Biochemist: The target is a DUF59 domain-containing protein from Pseudomonadota, possibly just one domain of it, and the binder is a nanobody, numbered sequentially along its chain.

Target: MVGTETSPFEPQIVEALRTVYDPEIPVSIFEMGLIYDLRIREDGKVKVVMTLTTPSCPVSEEIPGMIRRALLAVDGVTDVAFELVWDPFWKPEYMTEESRLQLGLW

Starting nanobody: EVQLVESGGGLVEAGGSLRLSCVASGLTSRILVMAWFRQVPGQEREFVSHIAVILGETYYADSVKGRFTISRDNAKNAMYLQMNELKPDDTAVYYCAAKVWTRRGPPDIEYEHFWGQGTQVTVSS

Structure prediction before any mutation:
Amino acid sequence: MVGTETSPFEPQIVEALRTVYDPEIPVSIFEMGLIYDLRIREDGKVKVVMTLTTPSCPVSEEIPGMIRRALLAVDGVTDVAFELVWDPFWKPEYMTEESRLQLGLW
Amino acid sequence: EVQLVESGGGLVEAGGSLRLSCVASGLTSRILVMAWFRQVPGQEREFVSHIAVILGETYYADSVKGRFTISRDNAKNAMYLQMNELKPDDTAVYYCAAKVWTRRGPPDIEYEHFWGQGTQVTVSS
């Protein structure tokens, strides 16, 4: 089992996640705080434990596919699996402070 | 493109209340911030209040804190300004404004500001 600590893939995987944006909010899904855990195996299999802003959001169905495409483009990634979780529910406080400020700046 | 239409202005006695409304149309799903500004002829537009659409945070100019309340109705694409304890110094044309984003992804995110036509608020002594 690999975590988010010392995996040689983690910086590349995080950078790929930063290229994936919510269709409705101009913040990457990484800065949104939607990724609760990344489980990265030495054989390139990646499990993404994640949530969504609401369970009923119509655009939610697109986000895992966008993530899969972005991660499979990373050299060394062989497979991507998802675990969609609702505990804890996502909160705006999970966004980076910079992103929260940007969304409220005039 | 976003179009903004204000309403609710009028003449009111000092100490009274008024509620301004702003209805947005067009690309309203892209609105990040909605704001109220006001302007007295011959002066620059003055910030009054704004609301962050996604997170719901509200901001007020010092001169209106405690007297004015900004709010929003997502279902109606509407923003409101409840103005209480009005003073003659609050007399101005009040403008609804919106900050809108276009395109997604770095470096392609851009921001644009749209303005309504304004509604007159006159507070008599």

Where do they meet?

Structural biologist: At a patch of target loops and helices. The nanobody covers the stretch from Tyr21 to Pro26, reaches Pro92 and the helix around Leu103, and surrounds the terminal Trp106. Every structure and outcome here is a computed prediction, with no laboratory measurement behind it.

Biochemist: Does glutamate in place of the binder's Leu55, with asparagine in place of Tyr111, reduce affinity?

Structural biologist: Yes, predicted affinity falls sharply. Leu55 in CDR2 lies against the target's Pro92 and Arg100, and Tyr111 in CDR3 hydrogen-bonds to its Gln102. The mutant has no reliable docked position. Losing nonpolar surface or reach could matter, but I can't separate the two.

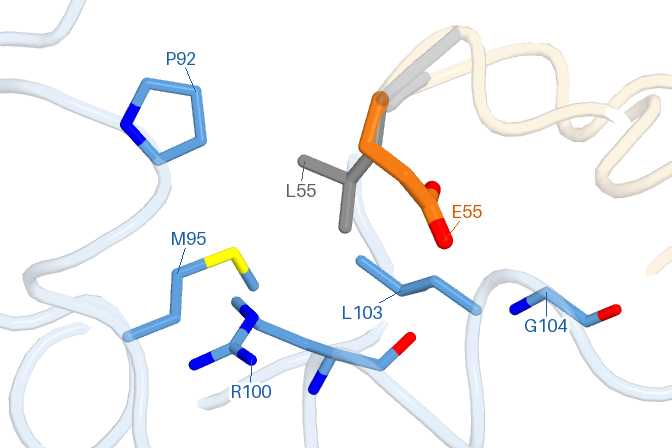
Glutamate in place of Leu55, overlaid on the earlier pose near target Pro92 and Arg100, with the old side chain gray, the new orange and target residues blue. Each close-up shows one of several predicted models, with close polar atoms joined by dashes; some don't hold up in repeat predictions, and the text doesn't count them.

Biochemist: True or false: phenylalanine in place of Leu32 boosts affinity.

Structural biologist: False; modelled affinity goes far down. Leu32 in CDR1 rests on the target's Pro26, and with the ring there, no dependable complex emerges. The contacts don't explain why.

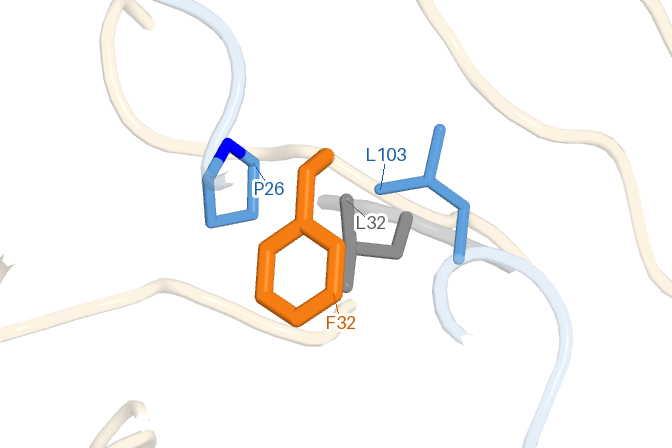
Phenylalanine in place of Leu32, beside target Pro26 and Leu103.

Biochemist: Judge leucine in place of Val33 with tyrosine in place of Arg104. Does binding drop?

Structural biologist: Yes, predicted binding drops steeply. Val33 in CDR1 fits against the target's Gly104 and Trp106, while the binder's Arg104 has no steady partner. The mutant's placement is uncertain. Crowding at 33 is plausible, though either substitution could be responsible.

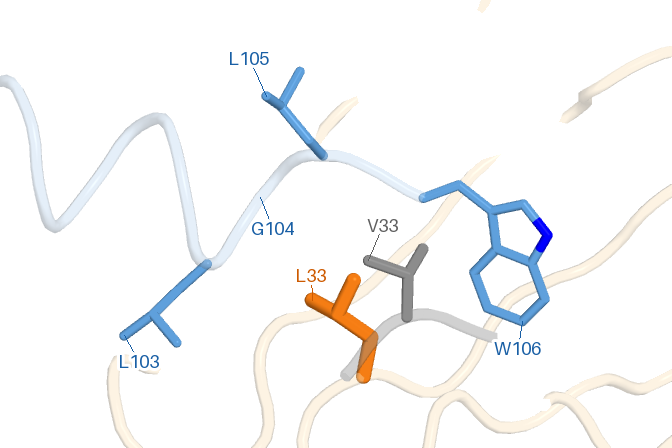
Leucine in place of Val33, near target Gly104 and Trp106.

Biochemist: A colleague thinks serine in place of Pro107 binds more poorly than the best design so far. Is that so?

Structural biologist: No, it is predicted to bind more strongly, and we keep it. Pro107 in CDR3 makes no lasting contact, whereas serine grazes the target's Arg18, Thr19 and Tyr21. The binder's Trp101 also gains packing on target Pro23, Glu24 and Ile25. Removing proline's backbone constraint may let the loop settle closer.

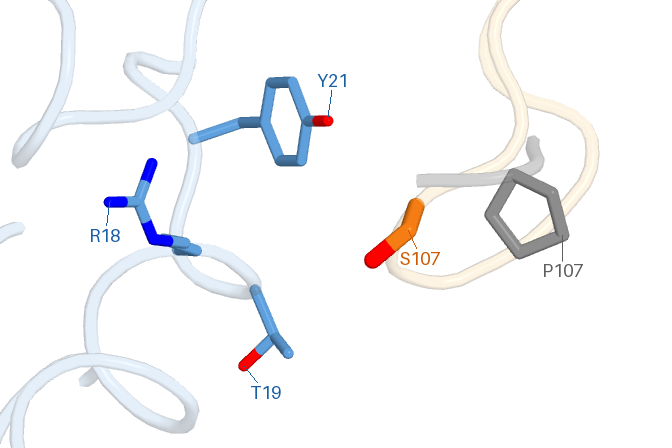
Serine in place of Pro107 near target Arg18, Thr19 and Tyr21, with the old binder overlaid on the new pose.

Biochemist: Does asparagine in place of Ser29 improve affinity?

Structural biologist: No, computed affinity is about steady, so serine stays. This CDR1 residue only brushes the target's Glu24, and asparagine finds no regular partner. The position seems peripheral.

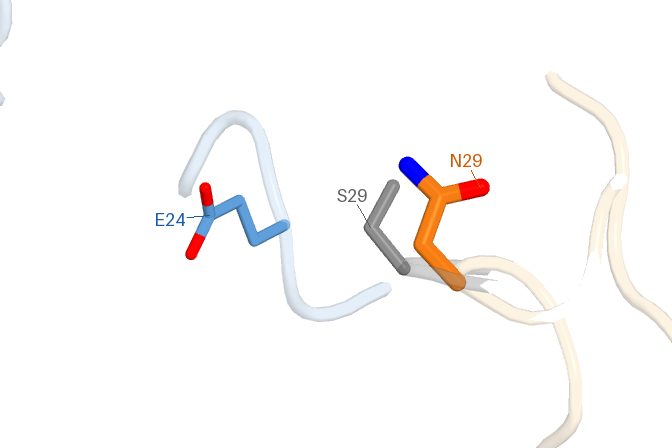
Asparagine in place of Ser29, near target Glu24.

Biochemist: How does isoleucine in place of Leu55, with aspartate in place of Lys99, alter the interaction?

Structural biologist: The predicted interaction is greatly diminished, with no trustworthy arrangement. Lys99 in CDR3 lies along the target's Trp106 and hydrogen-bonds to its Leu105 backbone. Aspartate is shorter, oppositely charged and unable to donate that bond. Isoleucine also reshapes the surface facing target Pro92, so the cause is unresolved.

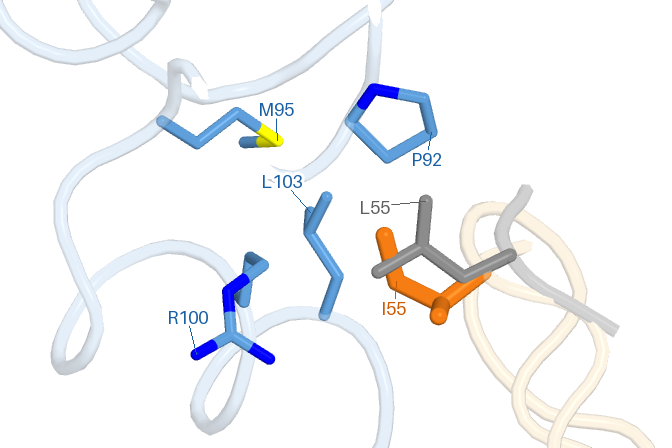
Isoleucine in place of Leu55, overlaid on the earlier pose near target Pro92 and Arg100.

Biochemist: Does tyrosine in place of Val33, with isoleucine in place of His113, reduce affinity?

Structural biologist: Yes, expected affinity decreases greatly. Val33 and CDR3's His113 both line the pocket for the target's Trp106, and the mutant cannot be placed with confidence. Tyrosine may overfill that pocket, or isoleucine may substitute poorly for a flat ring.

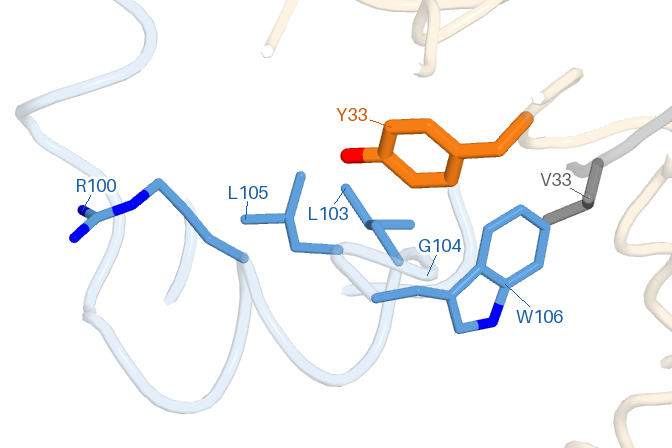
Tyrosine in place of Val33, near target Gly104 and Trp106.

Biochemist: True or false: phenylalanine in place of Leu55, with valine in place of His113, boosts affinity.

Structural biologist: False; predicted affinity plunges, and the docking is again unreliable. The substitutions add bulk by the target's Pro92 and remove a ring beside its Trp106. Both original residues may fit closely, but neither is changed alone.

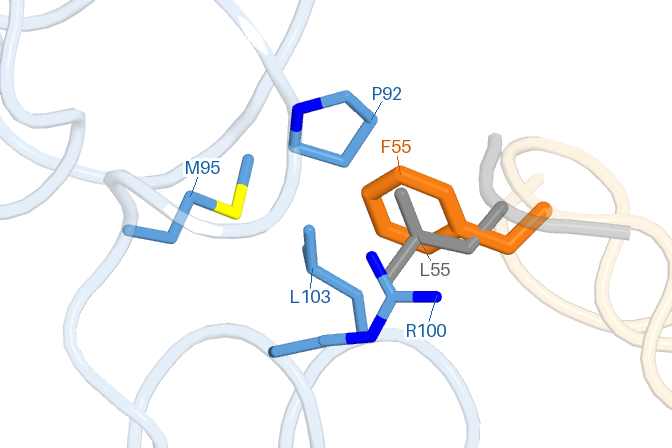
Phenylalanine in place of Leu55, near target Pro92 and Arg100.

Biochemist: Judge proline in place of Leu32 with tryptophan in place of Ala52. Does binding drop?

Structural biologist: Yes, modelled binding drops heavily. Leu32 covers the target's Pro26, and Ala52 in CDR2 just reaches its Leu103 and Gly104. No convincing complex remains. Proline could distort CDR1, and tryptophan may be too large for alanine's space.

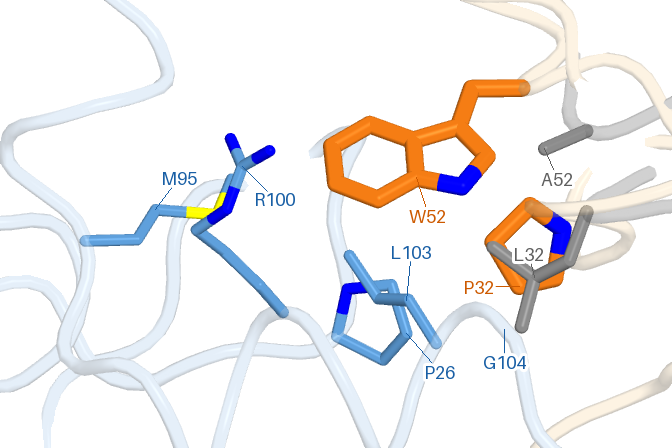
Tryptophan in place of Ala52 and proline in place of Leu32, near target Pro26, Leu103 and Gly104.

Biochemist: Is my colleague right that serine in place of Ile109, with phenylalanine in place of Tyr111, binds more poorly?

Structural biologist: Yes, the prediction is weaker binding. Ile109 in CDR3 packs on the target's Tyr21 and Pro26, while serine only skims Pro26. Phe111 packs on target Pro26 and Gln102, where tyrosine now only brushes Gln102, and the binder's Arg104 replaces its Arg103 against Tyr21. I suspect lost nonpolar cover at 109 outweighs the gains.

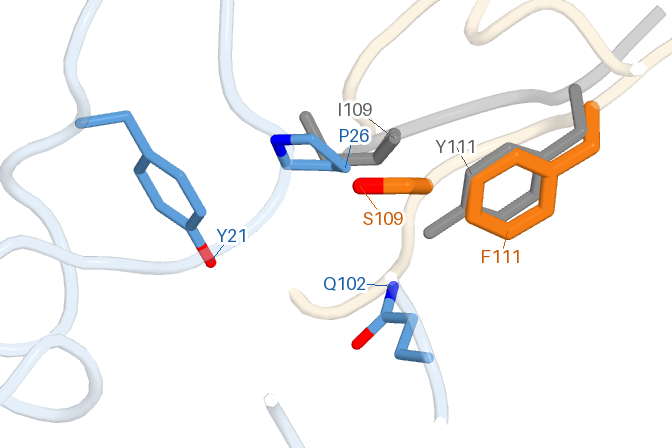
Serine in place of Ile109 and phenylalanine in place of Tyr111, near target Tyr21, Pro26 and Gln102.

Biochemist: Does phenylalanine in place of Trp101 improve affinity?

Structural biologist: No, predicted affinity is roughly level, and tryptophan stays. The smaller CDR3 ring keeps the target's Glu24, Ile25 and Pro26 but loses Pro23. The binder's Arg103 gains a hydrogen bond to the Ile25 backbone, while its Ile109 leaves Tyr21. These shifts may cancel.

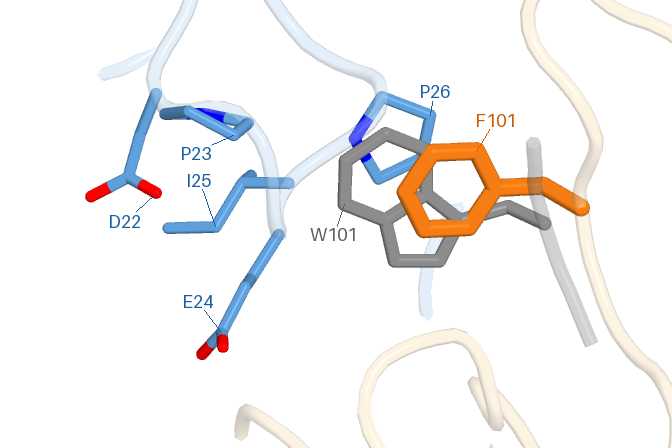
Phenylalanine in place of Trp101, along the target loop from Asp22 to Pro26.

Biochemist: How does phenylalanine in place of Leu32, with leucine in place of Arg103, alter the interaction?

Structural biologist: The modelled interaction is enhanced, and both carry forward. Phe32 keeps the target's Pro26 and adds its Leu103. The binder's new Leu103 in CDR3 packs on target Tyr21, as arginine does, but without the charge. Binder Trp101 also reaches Tyr21, and binder Arg30 and Ser107 hydrogen-bond to the backbones of target Pro23 and Arg18, respectively, although binder Leu55 loses Arg100. Phe32 alone fares badly in the starting design, so its effect apparently depends on position 103, Ser107 or both.

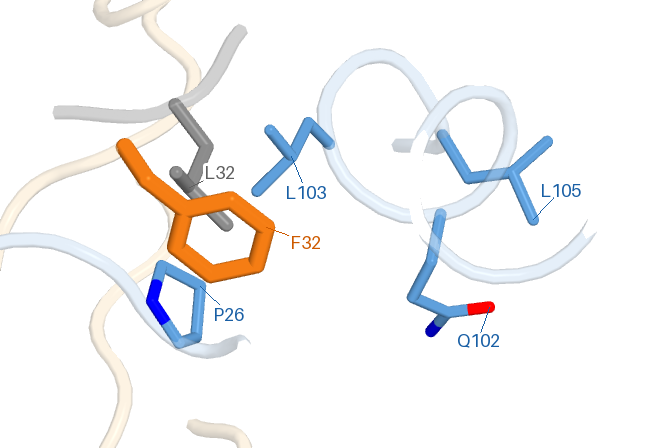
Phenylalanine in place of Leu32, near target Pro26, Gln102, Leu103 and Leu105.

Biochemist: Does phenylalanine in place of Ile54, with valine in place of Ile109, reduce affinity?

Structural biologist: No, predicted affinity increases, making this the best design so far. Ile54 in CDR2 touches the target's Ile25 and Leu103; phenylalanine keeps them and extends to Met32, Thr53 and Trp90. Val109 holds target Tyr21 but gives up Pro26. Filling a largely hydrophobic recess is the likely benefit, though the pair isn't separated.

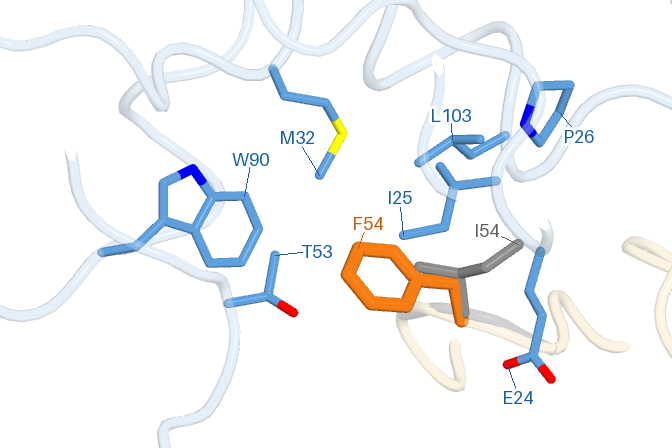
Phenylalanine in place of Ile54, among target Ile25, Met32, Thr53, Trp90 and Leu103.

Biochemist: True or false: leucine in place of Ser107 boosts affinity.

Structural biologist: False; computed affinity goes down. Leucine trades serine's hydrogen bond to the target's Arg18 backbone for packing on Arg18 and Thr19. A greasy side chain may suit this polar patch poorly.

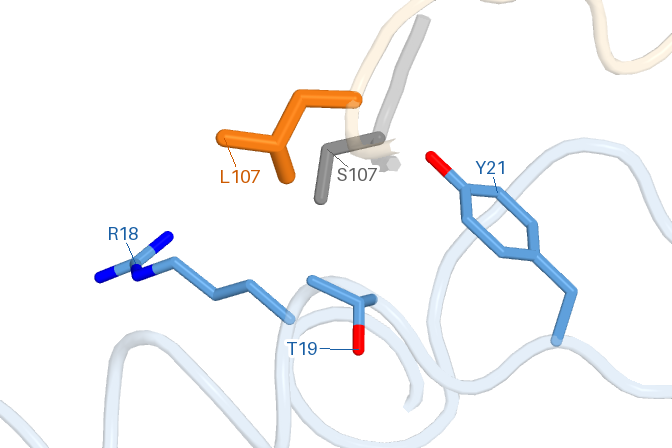
Leucine in place of Ser107, near target Arg18, Thr19 and Tyr21.

Biochemist: Judge leucine in place of Phe32 with glutamine in place of Ala97. Does binding drop?

Structural biologist: Yes, predicted binding drops greatly. Leu32 retains the ring's partners, target Pro26 and Leu103. Gln97, at the base of CDR3, loses alanine's contact with target Trp106, and the binder's Val33 and Ala35 lose it too. Binder His50 and Ala52 gain packing on target Gly104, which Val33 leaves, and Phe54 on Leu105. Glutamine probably displaces the tryptophan, though position 32 may contribute.

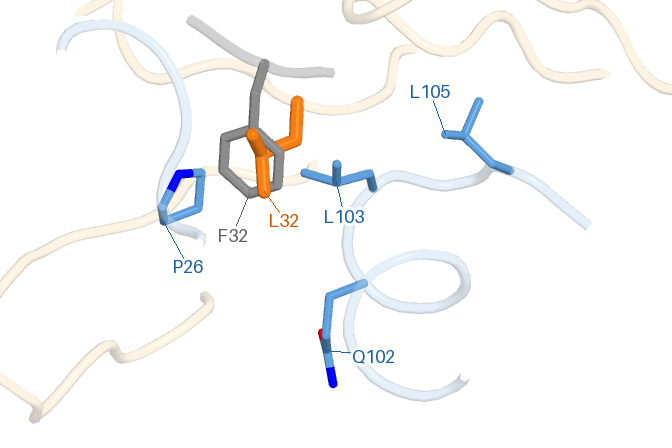
Leucine in place of Phe32, near target Pro26 and Leu103.

Biochemist: Does glutamate in place of Ser107 bind more poorly, as my colleague thinks?

Structural biologist: No, predicted binding is comparable, and serine stays. Glutamate loses the backbone hydrogen bond, packs on the target's Arg18 and Thr19, and sits near the like-charged Glu15. So that bond seems dispensable, and polarity may be what distinguishes glutamate from leucine here.

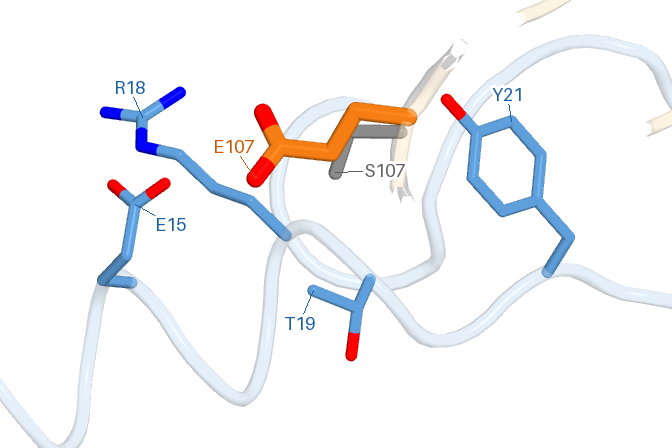
Glutamate in place of Ser107, near target Glu15, Arg18, Thr19 and Tyr21.

Biochemist: Which design is best overall?

Structural biologist: The one with Phe32, Phe54, Leu103, Ser107 and Val109. Its predicted binding is far better than the starting design's, with a confidently modelled interface.

Final nanobody: EVQLVESGGGLVEAGGSLRLSCVASGLTSRIFVMAWFRQVPGQEREFVSHIAVFLGETYYADSVKGRFTISRDNAKNAMYLQMNELKPDDTAVYYCAAKVWTLRGPSDVEYEHFWGQGTQVTVSS

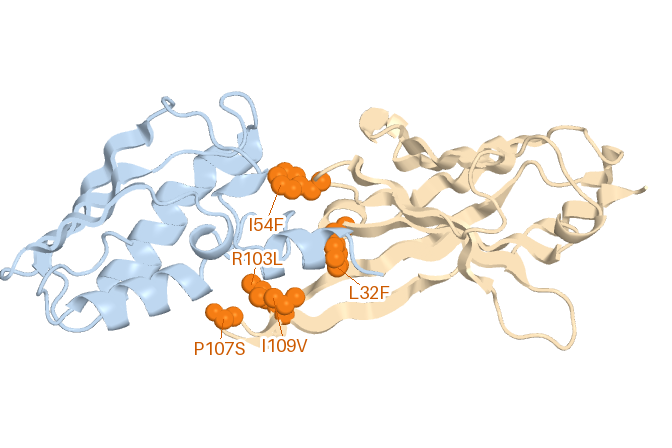
The whole final complex, with the target pale blue, the binder pale orange and side chains that differ from the start as orange spheres.

Biochemist: What does this target want from a binder?

Structural biologist: The predictions favor a snug pocket for its Trp106. That means small binder residues at Val33, Ala35 and Ala97, with rings at Phe37, His50, His113 and Trp115. His50 and Lys99 also hydrogen-bond to the target's terminal backbone.

They favor hydrophobic cover elsewhere: binder Phe54 in the recess by target Trp90, Leu55 on Pro92, an aromatic residue at 101 along the Pro23 to Pro26 loop, and Leu103 and Val109 on Tyr21. Binder Phe32 spans target Pro26 and Leu103, but is favored only in combination. Binder Tyr111 hydrogen-bonds to target Gln102, and position 107 does best with a polar side chain.

They disfavor proline or leucine at binder position 107. With less certainty, since these substitutions come in pairs, they also argue against added bulk at 33, 52 or 97, serine at 109, and replacing Leu55, Lys99 or His113.